# Designing a minibinder for a Pirellulaceae DUF2283 protein

The target was a DUF2283 domain-containing protein from Pirellulaceae.

Target sequence: MKAKFIRIFRTSSSERFLLHDNSDEELGMIDLHFLADNTVVGNLFLVAEKVDNEAGIRELLEQVDEQLVPAASFKDANLSFTVTQGELVGTFSSESEE

Starting binder sequence: SPRELLAISVVAFDPSGEAVGTDHFIIPASELDAFLASVEEVMRRKNEGGDPLDVPVPPSLSEYAARGFERIKRAMENANKIVLQVYRVR

Co-folded model of the target and the binder:
């Protein structure tokens, strides 16, 4: 399946993306962490109802490698991912006034 | 279920609105309400001008949730806003 990637923020050493399908429904979320040794470590959260098999997960990870992480690759062994499949149950925030 | 796990995805923002860190960890689903209450307590301490790191780990939290709480305190040390996305893990 083809995914759309939407960057929602970037820090000096990390990025977060939302993943949408062709119908703009949410597939999941990605965190990327850029380490000092040029290694990239990622966390992929997937909505289980949308992506439910190893082949689909592999296709998504290949797109991530190609589109989001040009300076690293699974082939060069400097890109790794943890994949969590589940359901988003809520978003909670807390903010101080300073 | 008492064995159900949640994945917690974290982003922290500084007062300028810039994202300053991300994190993630696992907690038992049965502890979510207590965990969120402890996060609010850290924020209350910070609003009072205190150090988030000084908020004690609630003794009711399991080892996994306590580890997550320690990561939250560190994330809030230099941030004034934290956003949590909660996933039920299969």
């Amino acid at each position: 399946m083809k995914a759309k990637f939407i960057r929602i923020f970037r820090t000096s050493s990390s990025e977060r993306f939302l993943l949408h399908d062709n119908s703009d429904e949410e597939l999941g979320m990605i965190d990327l962490h850029f380490l000092a040794d040029n290694t990239v470590v990622g966390n992929l959260f997937l909505v289980a109802e949308k992506v439910d098999n190893e082949a689909g997960i592999r296709e998504l990870l290949e797109q991530v490698d190609e589109q989001l992480v040009p300076a690293a690759s699974f082939k060069d062994a400097n890109l790794s991912f943890t994949v969590t499949q589940g359901e988003l149950v809520g978003t909670f925030s807390s903010e101080s006034e300073e | 279920s008492p064995r159900e796990l949640l994945a917690i995805s974290v982003v922290a923002f500084d007062p300028s609105g810039e994202a300053v860190g991300t994190d993630h960890f696992i907690i038992p689903a049965s502890e979510l309400d207590a965990f969120l209450a402890s996060v609010e307590e850290v924020m209350r301490r910070k609003n009072e001008g205190g150090d988030p790191l000084d908020v004690p780990v609630p003794p009711s939290l399991s080892e996994y949730a306590a580890r997550g709480f320690e990561r939250i305190k560190r994330a809030m040390e230099n941030a004034n806003k934290i956003v949590l996305q909660v996933y039920r893990v299969r």

All structures and outcomes here were computed predictions of the interface, and none was measured in a laboratory.

## Binder strands 2 and 3

The first candidate, K81Q, ranked about level with the starting design. On binder strand 3, lysine and glutamine both rested against target Glu95, so the positive charge seemed dispensable. The starting design remained the current lead.

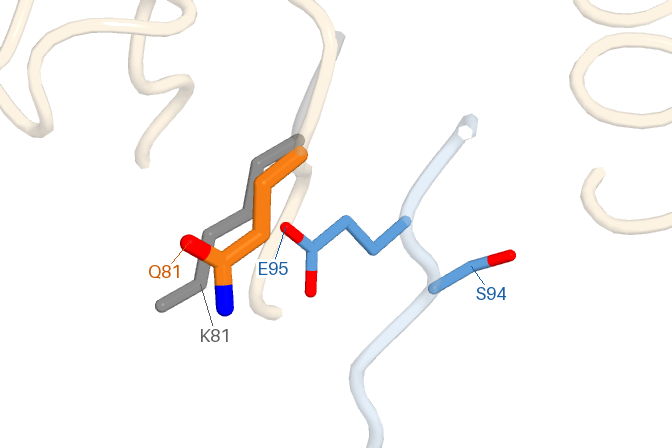
K81Q near target Ser94 and Glu95, with the old side chain gray, the new one orange and target residues blue. These views use one predicted model apiece and draw its polar contacts as dashes; some don't hold up in repeat predictions, and the text doesn't count them.

T22Q and H24Q together gave a poorer predicted binder. On binder strand 2, Thr22 had touched target Phe9, while His24 had hydrogen-bonded to target Asn43 and lain against Phe45. The double mutant could not be placed reliably, and neither glutamine could be blamed individually.

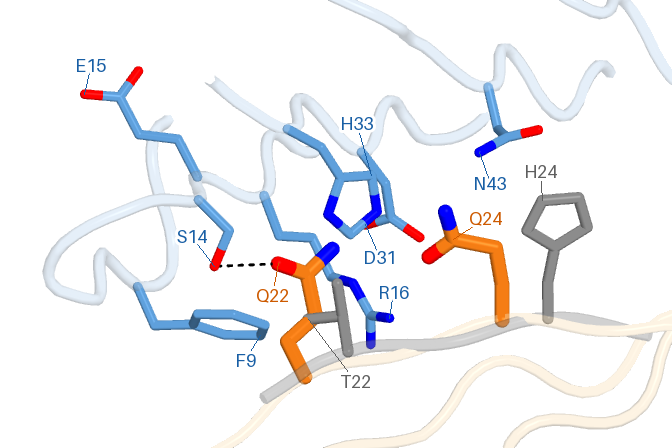
T22Q and H24Q with target residues including Phe9, Arg16 and Asn43.

H24F was predicted to strengthen binding and became the current lead. Phenylalanine gave up the hydrogen bond but still touched target Asn43 and Phe45, and also reached Met29, suggesting that this patch favored a nonpolar ring. Elsewhere, binder Thr22 gained a hydrogen bond to target Ser14, and binder Gln85 met target Leu88.

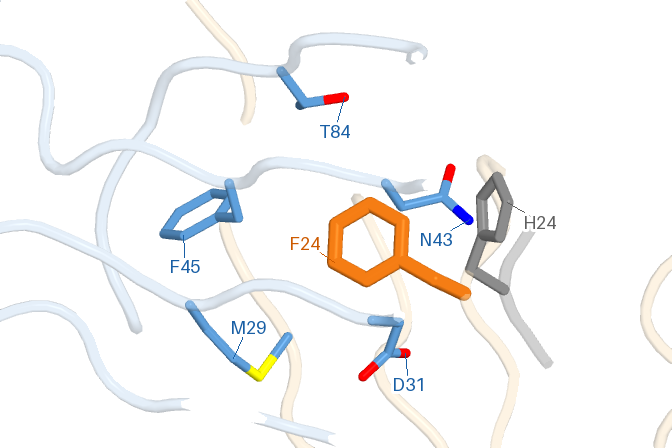
H24F among target Met29, Asn43 and Phe45.

The candidate combining F24R and I26Q ranked worse. Binder Arg24 kept target Asn43 and Phe45 but lost Met29, while neither residue at position 26 held a steady contact. Some packing against target Phe92 also disappeared. A charge on a largely nonpolar patch was a plausible cause, though the mutations were not separated.

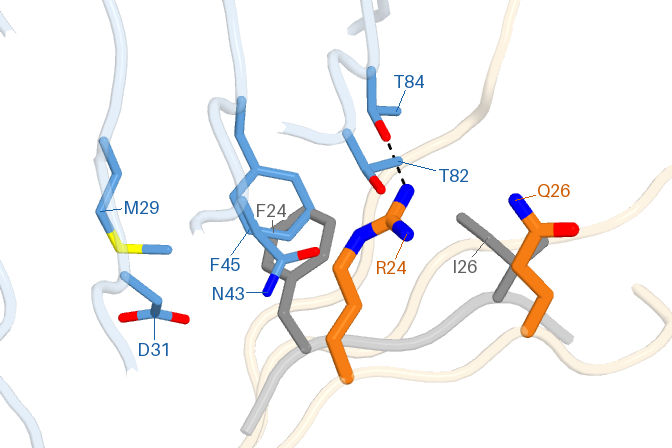
F24R and I26Q near target Met29, Asn43, Phe45 and Thr84.

## The region around target Glu95

K81R left predicted binding essentially unchanged. Arginine lay against target Glu95 as lysine had, without forming a salt bridge. Contact with target Phe92 shifted from binder Glu40 and Leu84 to Val86, with no net benefit.

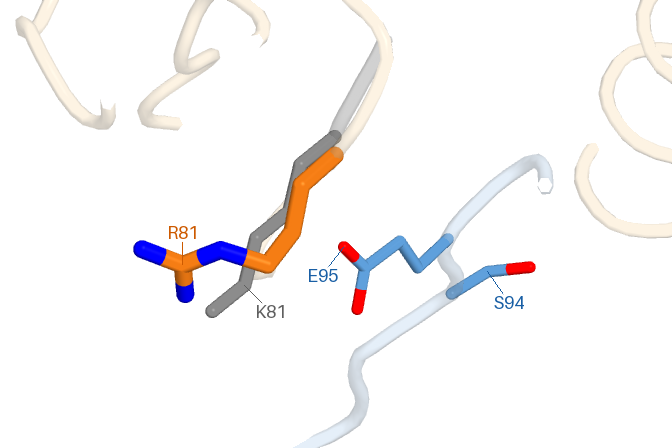
K81R beside target Ser94 and Glu95.

N80H also ranked alongside the current lead. At the start of binder strand 3, histidine preserved the backbone pairing with target Ser96 and added a hydrogen bond to Glu95. Polar groups near a chain end can often bond to water just as well, which may explain the lack of gain.

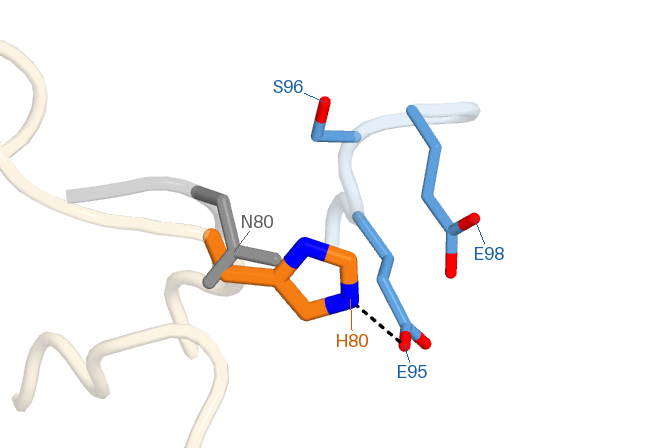
N80H with target Glu95, Ser96 and Glu98.

Shortening the side chain with K81A made no appreciable difference to the ranking. Even alanine touched target Glu95, so binder position 81 appeared to need neither length nor charge. None of these neutral mutations was kept.

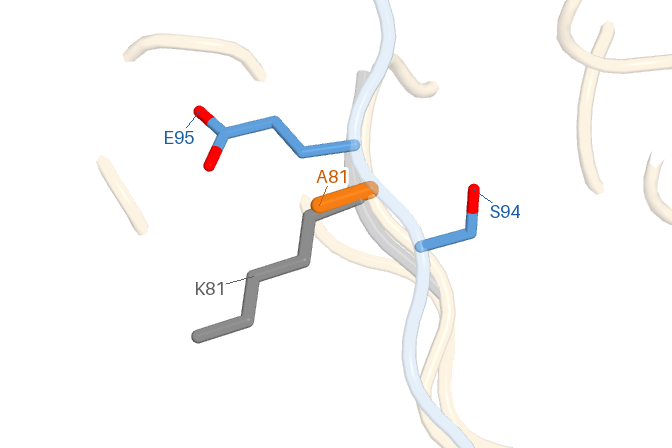
K81A next to target Ser94 and Glu95.

## Side chains near target Thr84 and Gln85

F24Y was expected to give a weaker binder. Tyrosine formed a hydrogen bond to target Thr84 and still touched Asn43, but lost phenylalanine's contacts with Met29 and Phe45. Accommodating the hydroxyl probably drew the ring away from its nonpolar partners.

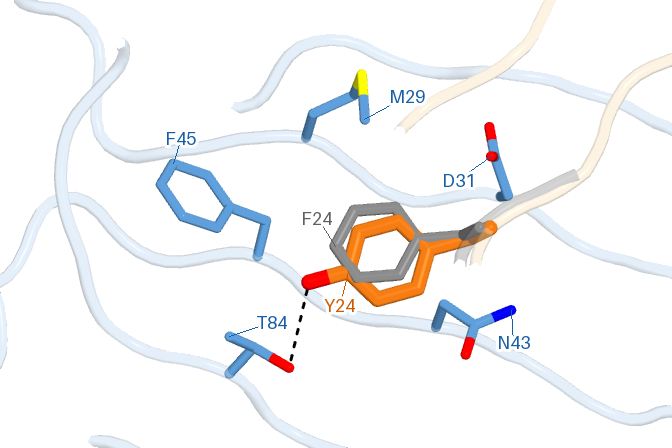
F24Y among target Met29, Asn43, Phe45 and Thr84.

V89L ranked far worse. Near the end of binder strand 3, valine had sat against target Thr84, whereas the leucine candidate had no dependable binding pose. Leucine is longer and lacks the β-branching that suits strands, so either crowding or a less stable strand could have been responsible.

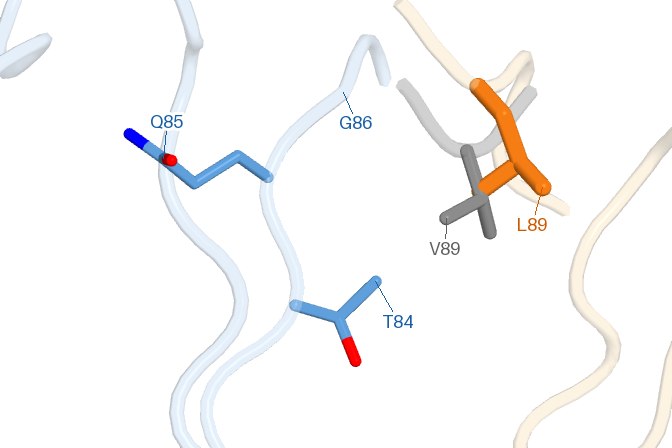
V89L beside target Thr84, Gln85 and Gly86.

With I82V and R90H together, predicted binding held steady, and the pair was not retained. Binder Val82 kept the backbone pairing with target Ser94. In the terminal loop, binder His90 kept the pairing with target Gln85 and the contact with Ala48, while its other packing moved from Gln85 to Gly86. Backbone bonds seemed to matter more here than side-chain identity.

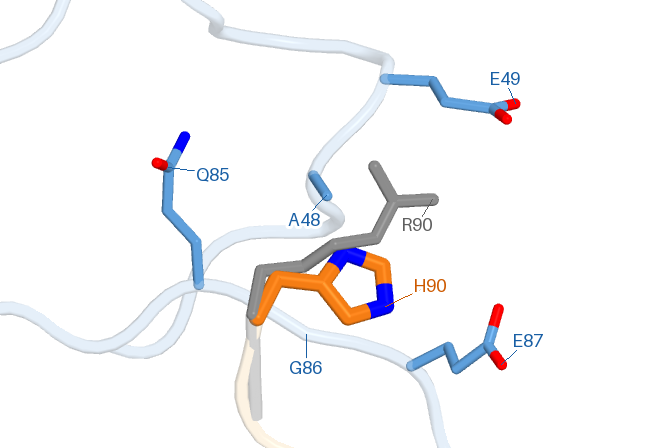
R90H with target Ala48, Glu49, Gln85 and Gly86.

## Backbone bonds and their neighbors

V86P produced a poorer predicted binder. Valine on binder strand 3 had paired with the backbones of target Val89 and Gly90. Proline, which has no amide hydrogen to donate, kept only the bond to Val89 and no longer packed against it. Binder Phe24 also lost target Met29, suggesting that the disturbance spread.

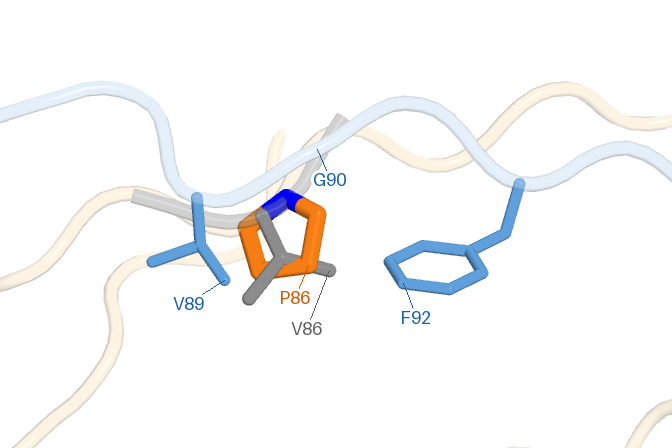
V86P near target Val89, Gly90 and Phe92.

D23N was predicted to weaken binding. On binder strand 2, the backbone of Asp23 had hydrogen-bonded to target Arg16, but asparagine only grazed Arg16 and Asp31. The negative charge may have helped position the arginine, although the contacts did not establish this.

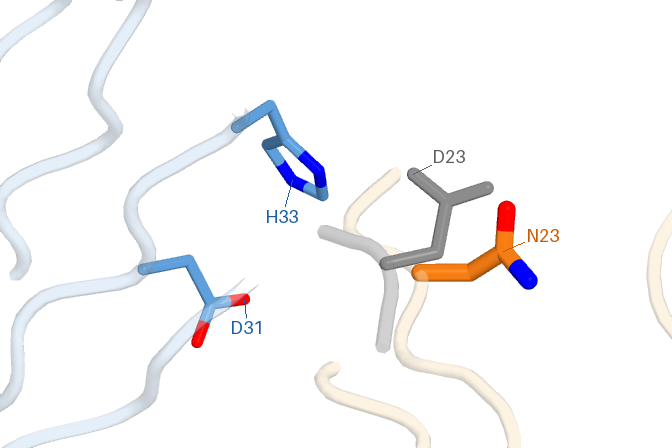
D23N near target Asp31 and His33.

Q85E and V86Y together ranked better, and both entered the current lead. Binder position 85 exchanged its contact with target Leu88 for one with Thr91. Binder Tyr86 preserved the backbone pairing with target Val89 and Gly90 and extended its packing from Val89 across Gly90 and Thr91. An aromatic ring can fill the space above a glycine, but the gain could not be assigned to either mutation alone.

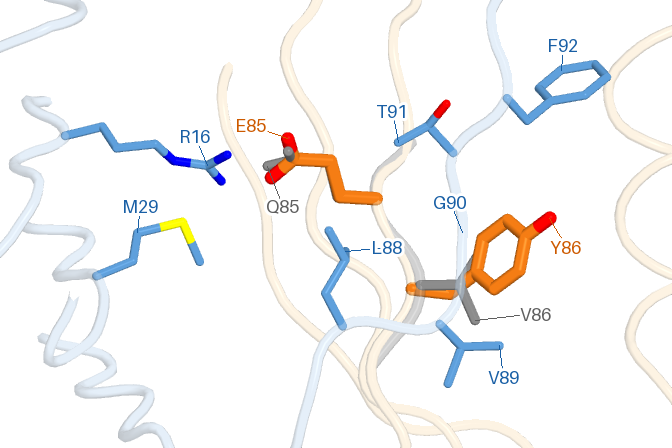
Q85E and V86Y with target residues including Leu88, Val89, Gly90 and Thr91.

The D23P candidate was expected to be a much weaker binder. The backbone bond from binder position 23 to target Arg16 vanished, as did the contacts of binder Thr22 with target Ser14 and binder Phe13 with target Phe9. Beyond removing the charge, proline probably distorted strand 2.

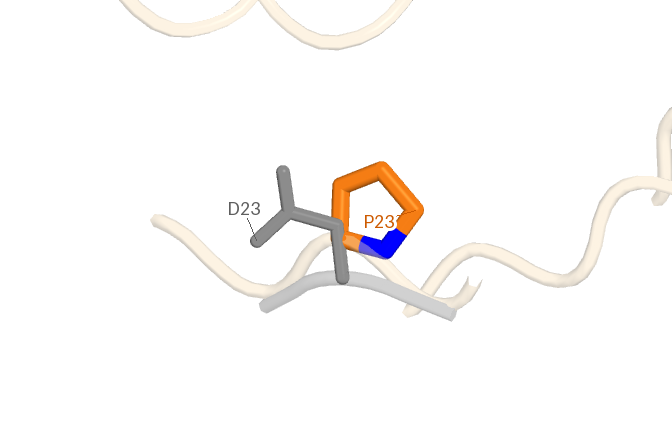
D23P, with the old binder laid onto the new pose and no target residue close enough to be drawn.

## Contacts across the target's sheet and tail

I26T had little effect on predicted binding and was not adopted. Isoleucine on binder strand 2 had only brushed target Thr84, and threonine made no lasting contact, so there was apparently little to lose.

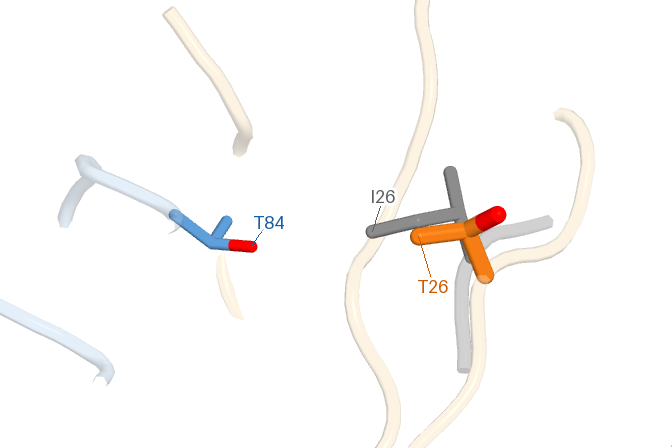
I26T near target Thr84.

L84D was a far poorer predicted binder. In the middle of binder strand 3, leucine had both paired with the backbone of target Phe92 and packed against that residue. With aspartate, no reliable pose emerged. A charged, poor strand former probably suited neither the aromatic neighbor nor the pairing.

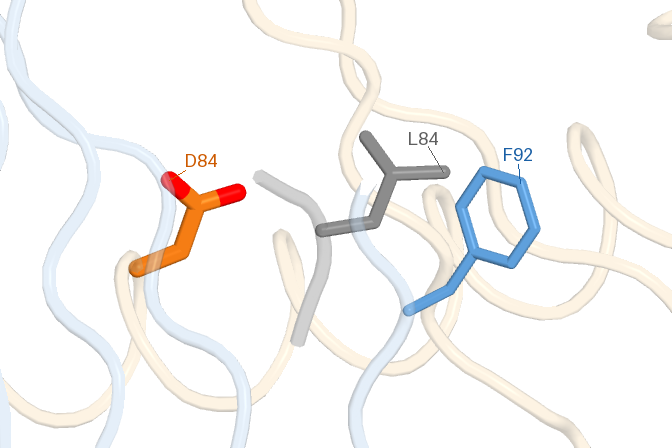
L84D beside target Phe92, with the variant laid onto the earlier design's pose.

N47D with V83I ranked about the same as the current lead and was set aside. On binder helix 1, Asp47 kept asparagine's contacts with target Ser96 and Glu97 and added a hydrogen bond to Ser96, while binder Asn80 lost one to that serine. Binder Ile83, like valine, only skimmed target Phe92 and Ser93.

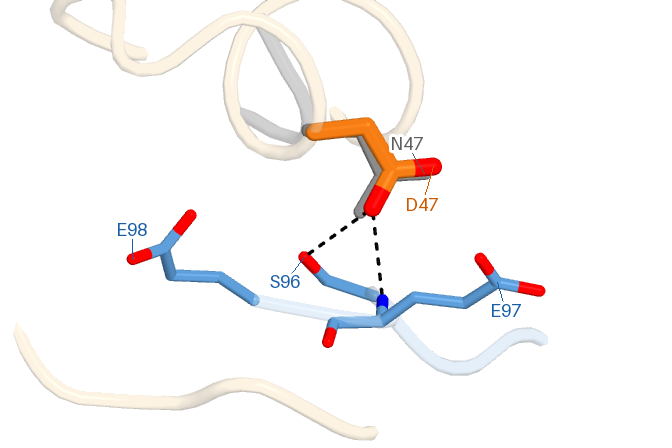
N47D with target Ser96, Glu97 and Glu98.

T22I was predicted to strengthen binding greatly and became the current lead. Threonine on binder strand 2 had offered a hydrogen bond to target Ser14. Isoleucine instead nestled against target Phe9, Thr11, Ser14, Glu15, Arg16 and Asp31. It remained β-branched while adding nonpolar bulk, which probably covered the aromatic ring and the carbon-rich parts of the polar residues.

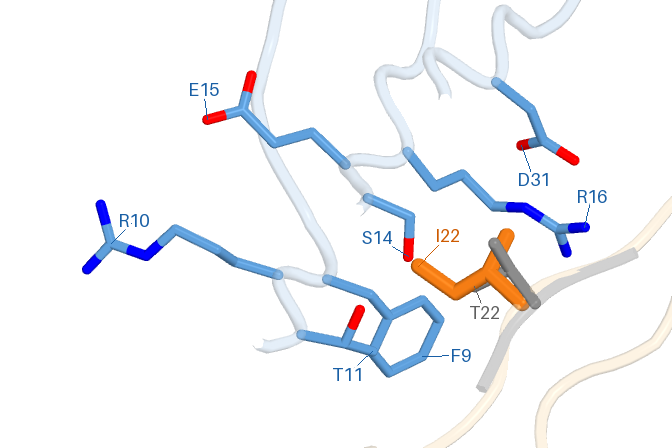
T22I surrounded by target Phe9, Thr11, Ser14, Glu15, Arg16 and Asp31.

## What the target wants from a binder

The best design carried T22I, H24F, Q85E and V86Y. It ranked far better than the starting design, and its interface was predicted with confidence.

Final binder sequence: SPRELLAISVVAFDPSGEAVGIDFFIIPASELDAFLASVEEVMRRKNEGGDPLDVPVPPSLSEYAARGFERIKRAMENANKIVLEYYRVR

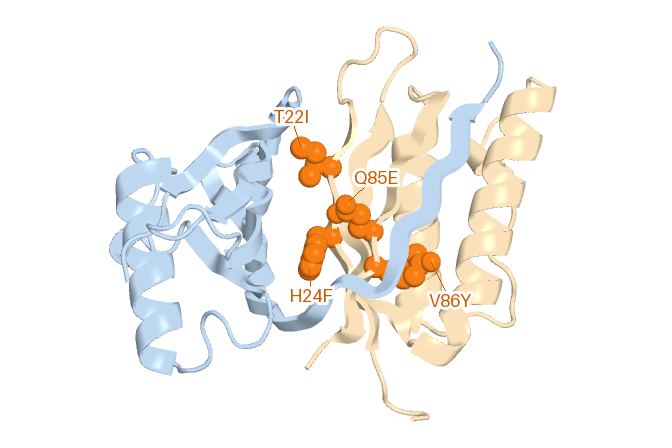
The final complex, with the target pale blue, the binder pale orange and side chains that differ from the start as orange spheres.

The predictions favored an unbroken strand pairing, with binder positions 80, 82, 84, 86, 88 and 90 running along the target from Ser96 back to Gln85. On that strand they favored a hydrophobic Leu84 against target Phe92 and a compact Val89 against target Thr84. Binder Tyr86 over target Gly90 was favored together with Glu85.

On binder strand 2, the preferred residues were a branched, nonpolar Ile22 between target Phe9 and Arg16, an acidic Asp23, and a nonpolar, aromatic Phe24 against target Met29 and Phe45. At positions 22 and 24, broader packing was worth more than the hydrogen bond it replaced. Binder positions 26, 47, 80 to 83 and 90 tolerated the substitutions tried but offered no gain.

The predictions argued against proline at binder positions 23 and 86, asparagine at 23, aspartate at 84, leucine at 89 and a hydroxyl on the ring at 24.